Client: My target is a DRBM domain-containing protein from Neoptera: MLQSAVLKVQTFNYVQFLQEIASEQQFEVTYVDIEEKTITGKCQCLVQLSTLPVAVCHGQGGTSKEAQTEAALHALEYLKIMTRK

My starting binder is a nanobody: DVQLQESGGGLVQAGGSLRLSCAASGSISSFFMTGWWRQAPGKEREFVARILFTGMTKLADSVKGRFTISIDSAENTLALQMNRLKPEDTAVYYCFAIGRGEYWGQGTQVTVSS

The predicted pose of the binder on its target:
Amino acid sequence: MLQSAVLKVQTFNYVQFLQEIASEQQFEVTYVDIEEKTITGKCQCLVQLSTLPVAVCHGQGGTSKEAQTEAALHALEYLKIMTRK
Amino acid sequence: DVQLQESGGGLVQAGGSLRLSCAASGSISSFFMTGWWRQAPGKEREFVARILFTGMTKLADSVKGRFTISIDSAENTLALQMNRLKPEDTAVYYCFAIGRGEYWGQGTQVTVSS
């Protein structure tokens, strides 16, 4: 009955997922790259949600794309808290 | 780390029902998304259903009206109620969860005989 085969873990696209939530909840998502690197040389990104009130979340990473992804992850964590009952 | 454990698979005759459950080592409601994928022999993995932290659900067209996805807060489990099963529903069913990472169960076999 049990199957021993293991499915390969696939990388989840947090940026795309945040956009899907935004479309359903009718708010806008705007990413802003920060020109300055962190003290350890990492890229930085902000994401703004046009919610009420407006939310801004920060991300960093070795590439601009990684920084954007972390910003999206932080935005999702914020939204989860704000929708908790 | 997060671990997912499926249960409820088995052999059932066409037209029958099964209820799959997925337990997590942490709170099942702590994820952004939880759901089910399946894989039949010789086929690509297929999306079945998912439920978001908002409570919104999505099911694949092939199972709409027959399957229901839900979270049972009291039991701390994700459930897939499968009704009016068909032989083409035969597959290994995998629980998945998305939070700070992606987590998958080992799968449970569902076999629907004609």

Where do they meet?

Consultant: On a mostly helical target surface, where Phe12, Tyr14, Phe17, Leu76 and Leu79 offer hydrophobic packing alongside the charged Glu20, Glu24, Glu77 and Lys80. All structures here are computed models, and all outcomes are predictions rather than measurements. Nanobody numbering is sequential.

Client: What about leucine 52 to alanine, isoleucine 98 to valine and glycine 101 to asparagine? In order, the originals touch target Phe17, Phe12 and, faintly, Tyr14.

Consultant: Together they are predicted to strengthen binding greatly, and this candidate becomes the parent sequence. Ala52 keeps its contact, Val98 adds target Tyr14, and binder Arg50 pairs with target Glu20. Smaller side chains may let the loops settle closer, though no substitution earns individual credit.

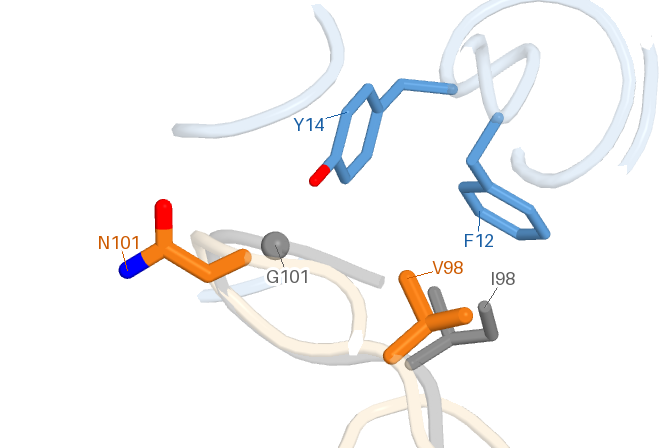
Isoleucine 98 to valine and glycine 101 to asparagine (old gray, new orange), with target Phe12 and Tyr14 (blue). Throughout, dashed lines are the polar contacts of just the one model drawn; the description keeps to bonds found in a majority of the models.

Client: And serine 29 to glutamine, serine 30 to glutamine and phenylalanine 32 to asparagine? Both serines adjoin target Lys80; Phe32 rests against target Tyr14, Leu76, Glu77 and Lys80.

Consultant: That candidate is far inferior by the score, with no reliable binding arrangement. Polar Asn32 probably cannot replace the hydrophobic packing.

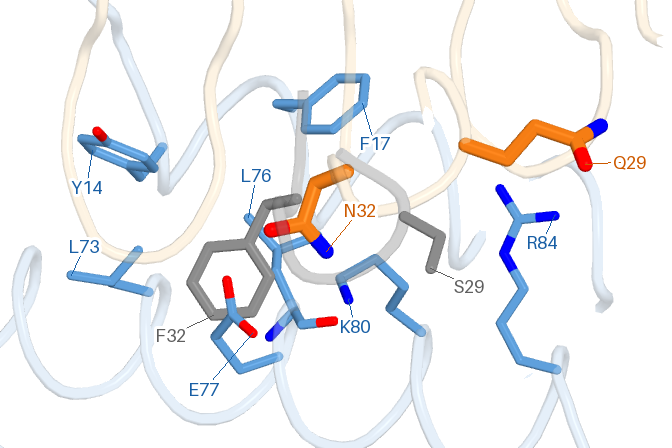
Phenylalanine 32 to asparagine and serine 29 to glutamine, with target Tyr14 and Lys80.

Client: Serine 30 to phenylalanine with alanine 52 to tryptophan? Ser30 grazes target Lys80, and Ala52 meets target Phe17.

Consultant: Predicted binding weakens sharply. Phe30's backbone bonds to target Lys80 and Trp52 reaches target Ile21, but their bulk may crowd the interface.

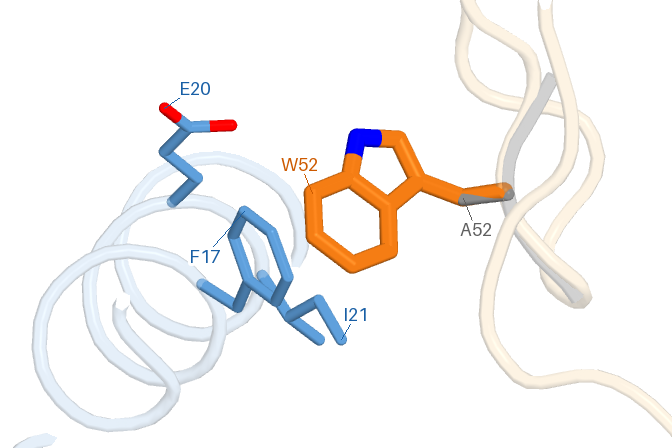
Alanine 52 to tryptophan, with target Phe17 and Ile21.

Client: What of phenylalanine 32 to proline, replacing the ring against target Tyr14 and Leu76?

Consultant: It is far inferior by the score, and no dependable pose emerges. Proline likely sacrifices packing and constrains the loop.

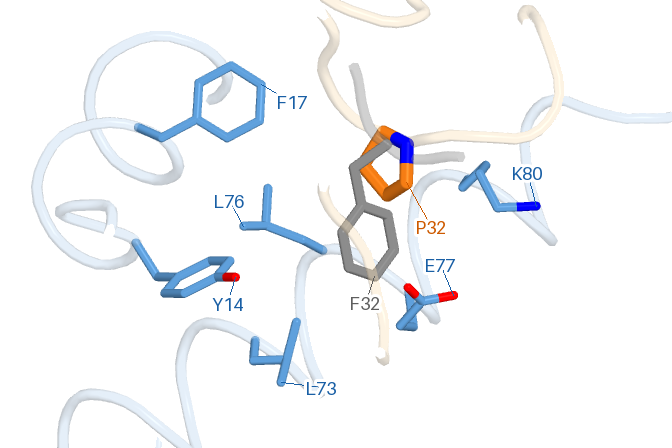
Phenylalanine 32 to proline, with target Tyr14 and Leu76.

Client: Phenylalanine 32 to tyrosine in that patch, plus arginine 50 to lysine at the salt bridge with target Glu20?

Consultant: Predicted binding is about unchanged, so the parent sequence stays. Lys50 preserves the charge and bridge, while Tyr32 keeps the ring's contacts and adds target Phe17.

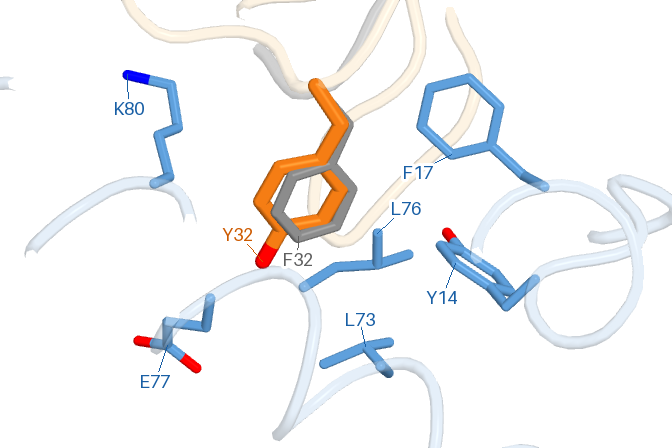
Phenylalanine 32 to tyrosine, with target Tyr14 and Phe17.

Client: Since binder Phe32 touches target Glu77, how does phenylalanine 32 to arginine fare?

Consultant: It is predicted to weaken binding greatly, leaving the binder's placement uncertain. Despite the nearby acid, this patch seems to need a nonpolar partner.

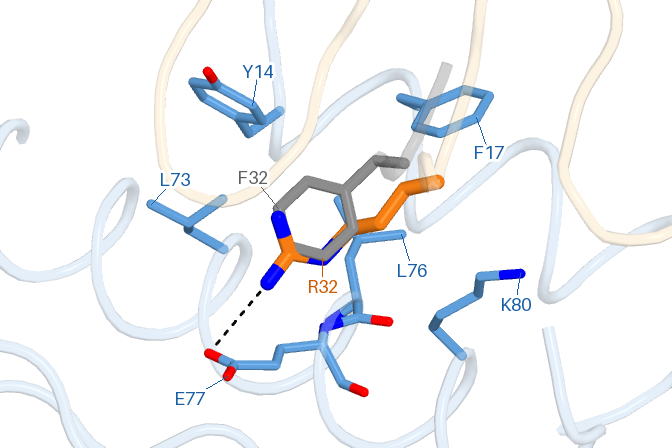
Phenylalanine 32 to arginine, with target Leu76 and Glu77.

Client: And phenylalanine 32 to tyrosine alone, among those same neighbors?

Consultant: It is inferior by the score. Tyr32 hydrogen-bonds to target Glu77, which loses its salt bridge to binder Arg100, suggesting competition. Lys50 apparently offsets that cost in the paired candidate.

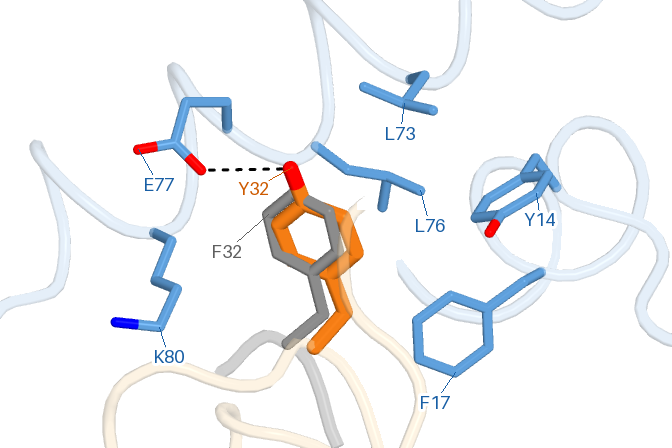
Phenylalanine 32 to tyrosine, with target Tyr14 and Glu77.

Client: Arginine 50 to lysine, phenylalanine 53 to lysine and glutamate 102 to isoleucine? On the target, Arg50 engages Glu20, Phe53 meets Leu79 and Lys80, and Glu102 bonds to Phe12's backbone.

Consultant: Binding is predicted to weaken severely, with no trustworthy pose. Putting a positive charge beside target Lys80 and removing a hydrogen-bonding side chain could both contribute.

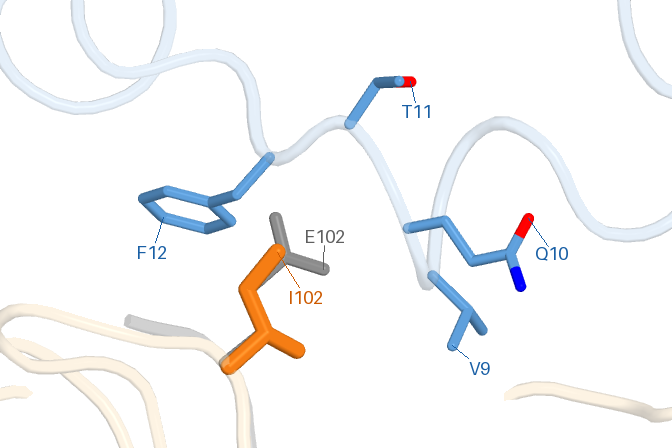
Glutamate 102 to isoleucine, overlaid on the earlier pose, with target Thr11 and Phe12.

Client: Phenylalanine 31 to leucine with phenylalanine 53 to leucine? The former brushes target Lys80; the latter lies against it and Leu79.

Consultant: The pair is predicted to weaken binding. Leu31 takes over binder Ser29's backbone bond to target Lys80, but Leu53 only skims the surface, perhaps lacking the ring's reach.

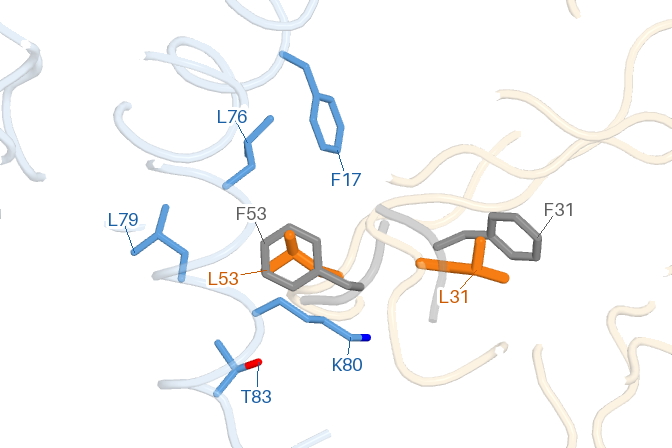
Phenylalanines 31 and 53 to leucine, with target Leu79 and Lys80.

Client: Serine 29 to asparagine and glutamate 102 to arginine, where the originals hydrogen-bond to target Lys80 and Phe12 respectively?

Consultant: By the score, that is inferior. Asn29 retains its bond, while Arg102 trades the target Phe12 backbone bond for one to Tyr14, possibly a poor exchange.

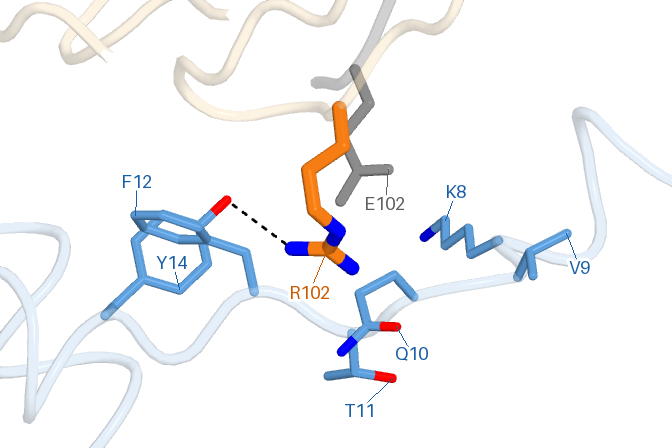
Glutamate 102 to arginine, with target Phe12 and Tyr14.

Client: How about arginine 50 to histidine, at the bridge to target Glu20?

Consultant: Predicted binding holds roughly level, and the parent sequence stands. His50 has no stable contact, but binder Thr54 gains a hydrogen bond to target Glu24. The bridge seems dispensable or compensated.

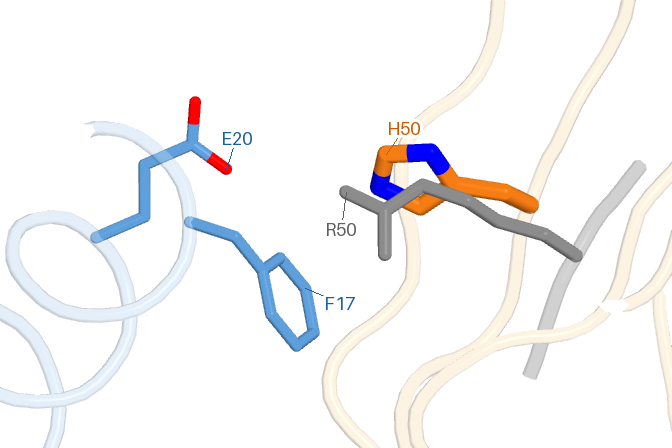
Arginine 50 to histidine, with target Phe17 and Glu20.

Client: Serine 29 to aspartate with phenylalanine 32 to leucine? Ser29's backbone holds target Lys80, and Phe32 covers the patch around target Leu76.

Consultant: This candidate is superior by the score and becomes the parent sequence. Leu32 nestles against target Tyr14, Leu76 and Lys80, and binder Phe96 gains target Phe12. Asp29 keeps the backbone bond. Its charge may complement the lysine while leucine supplies enough packing, but their contributions cannot be separated.

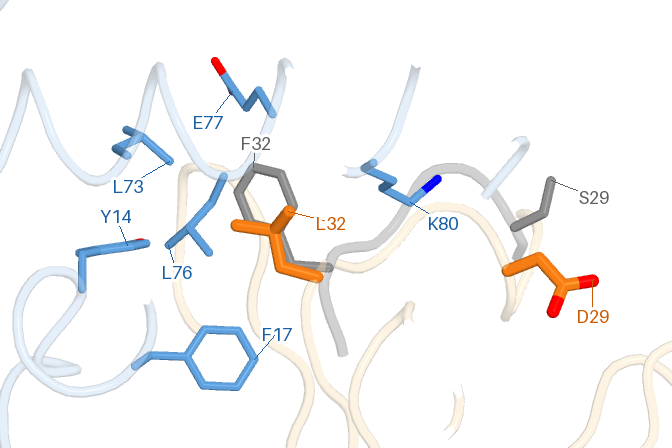
Phenylalanine 32 to leucine and serine 29 to aspartate, with target Leu76 and Lys80.

Client: Methionine 56 to glycine? The methionine leans on target Glu24.

Consultant: That is predicted to strengthen binding and joins the parent sequence. Gly56 makes little contact, but binder Phe53 gains target Ile21, and binder Lys58 forms a salt bridge with target Glu20. Removing bulk probably lets these neighbors approach.

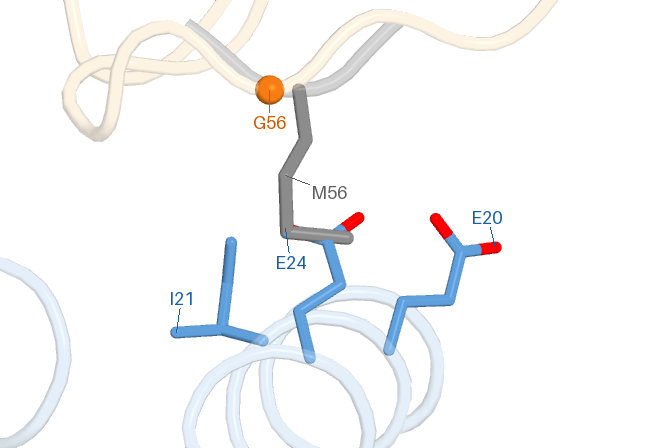
Methionine 56 to glycine, with target Glu20, Ile21 and Glu24.

Client: Serine 30 to glycine, glycine 56 to aspartate and glutamate 102 to aspartate? The first two graze target Lys80 and Glu24; Glu102 engages target Thr11 and Phe12.

Consultant: The candidate is comparable by the score and is not kept. Asp56 hydrogen-bonds to target Gln25, perhaps balancing repulsion from target Glu24 and the shorter Asp102's lost backbone bond.

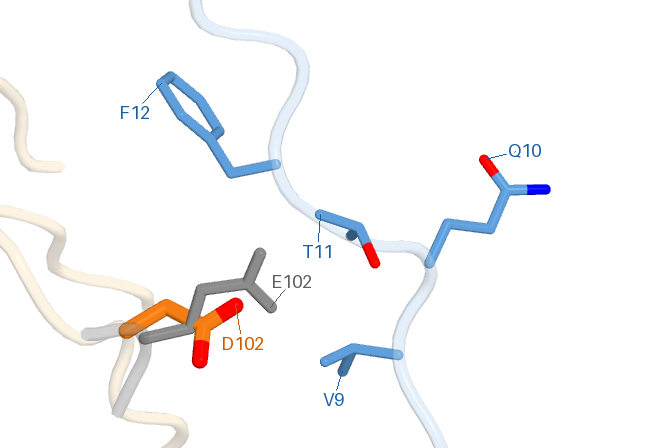
Glutamate 102 to aspartate, with target Gln10 and Phe12.

Client: Leucine 32 to isoleucine, asparagine 101 to tryptophan and glutamate 102 to methionine? On the target, Leu32 meets Tyr14, Leu76 and Lys80, Asn101 brushes Tyr14, and Glu102 bonds to Phe12.

Consultant: Predicted binding weakens greatly. The binder shifts, Trp101 meets target Lys8, Ile32 loses target Lys80, and Met102 lacks the hydrogen bond. Any of these could be responsible.

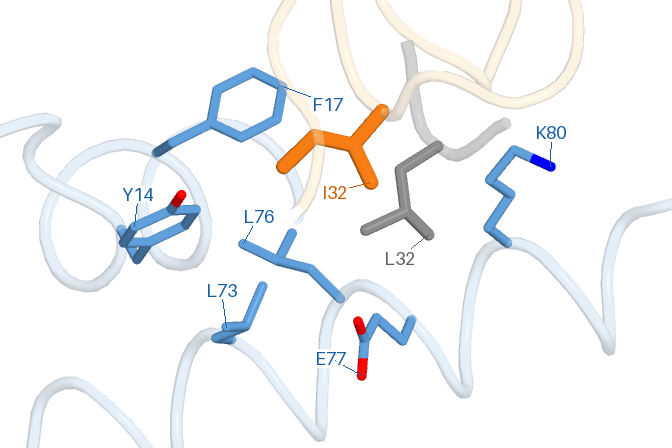
Leucine 32 to isoleucine, with target Tyr14, Phe17 and Leu76.

Client: Phenylalanine 31 to isoleucine, alanine 52 to isoleucine and threonine 54 to serine? Their respective target contacts are Lys80, lightly, then Phe17 and Ile21.

Consultant: That combination is far inferior by the score. Ile52 reaches target Ile21 as Ser54 leaves it, while binder Leu32 and Phe53 lose target Tyr14 and Leu76 respectively. Bulk at 52 may again hold the surfaces apart.

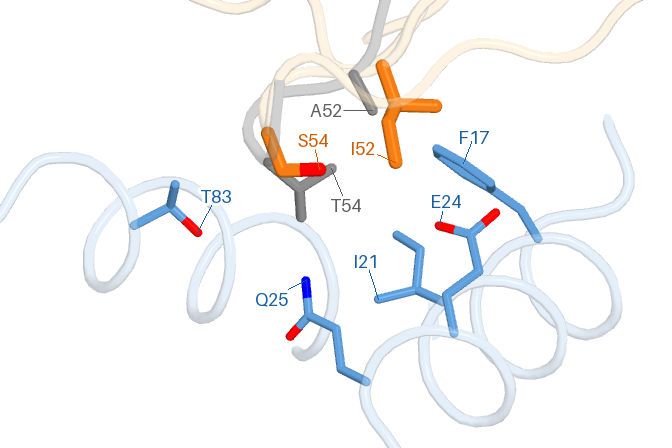
Alanine 52 to isoleucine and threonine 54 to serine, with target Phe17 and Ile21.

Client: Which candidate is best overall?

Consultant: The one carrying Asp29, Leu32, Ala52, Gly56, Val98 and Asn101, far superior to the start by the score and with a confidently modeled interface: DVQLQESGGGLVQAGGSLRLSCAASGSIDSFLMTGWWRQAPGKEREFVARIAFTGGTKLADSVKGRFTISIDSAENTLALQMNRLKPEDTAVYYCFAVGRNEYWGQGTQVTVSS

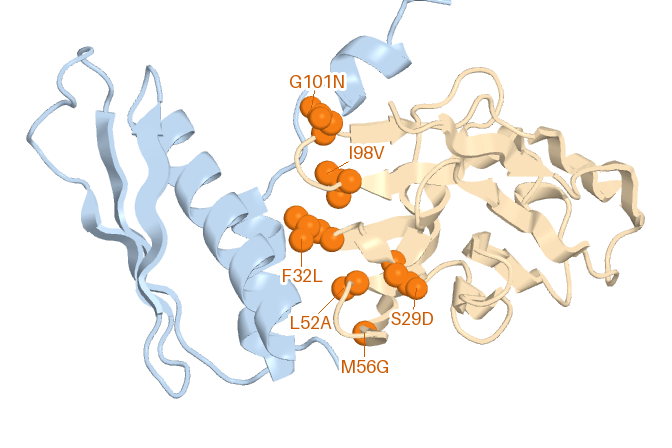
The final complex, target pale blue and binder pale orange, with substituted side chains as orange spheres.

Client: So what does this target want from a binder?

Consultant: The predictions favor a hydrophobic center: binder Leu32 against target Tyr14 and Leu76, aromatic Phe53 against target Ile21 and Leu79, and binder Met33, Phe96 and Val98 around target Phe12. They favor small residues at binder 52 and 56, though only glycine 56 is assessed alone.

Around that center, binder Glu102 bonds to target Phe12's backbone, and the backbones of binder Gly99 and Arg100 bond to target Tyr14. Charges are complementary: binder Asp29 sits by target Lys80, while binder Lys58 and Arg100 pair with target Glu20 and Glu77. Binder position 50 is more forgiving.

The predictions disfavor polar residues or proline at binder 32 and, on evidence from combined substitutions, bulk at 52, losing the ring at 53, and nonpolar or positive residues at 102.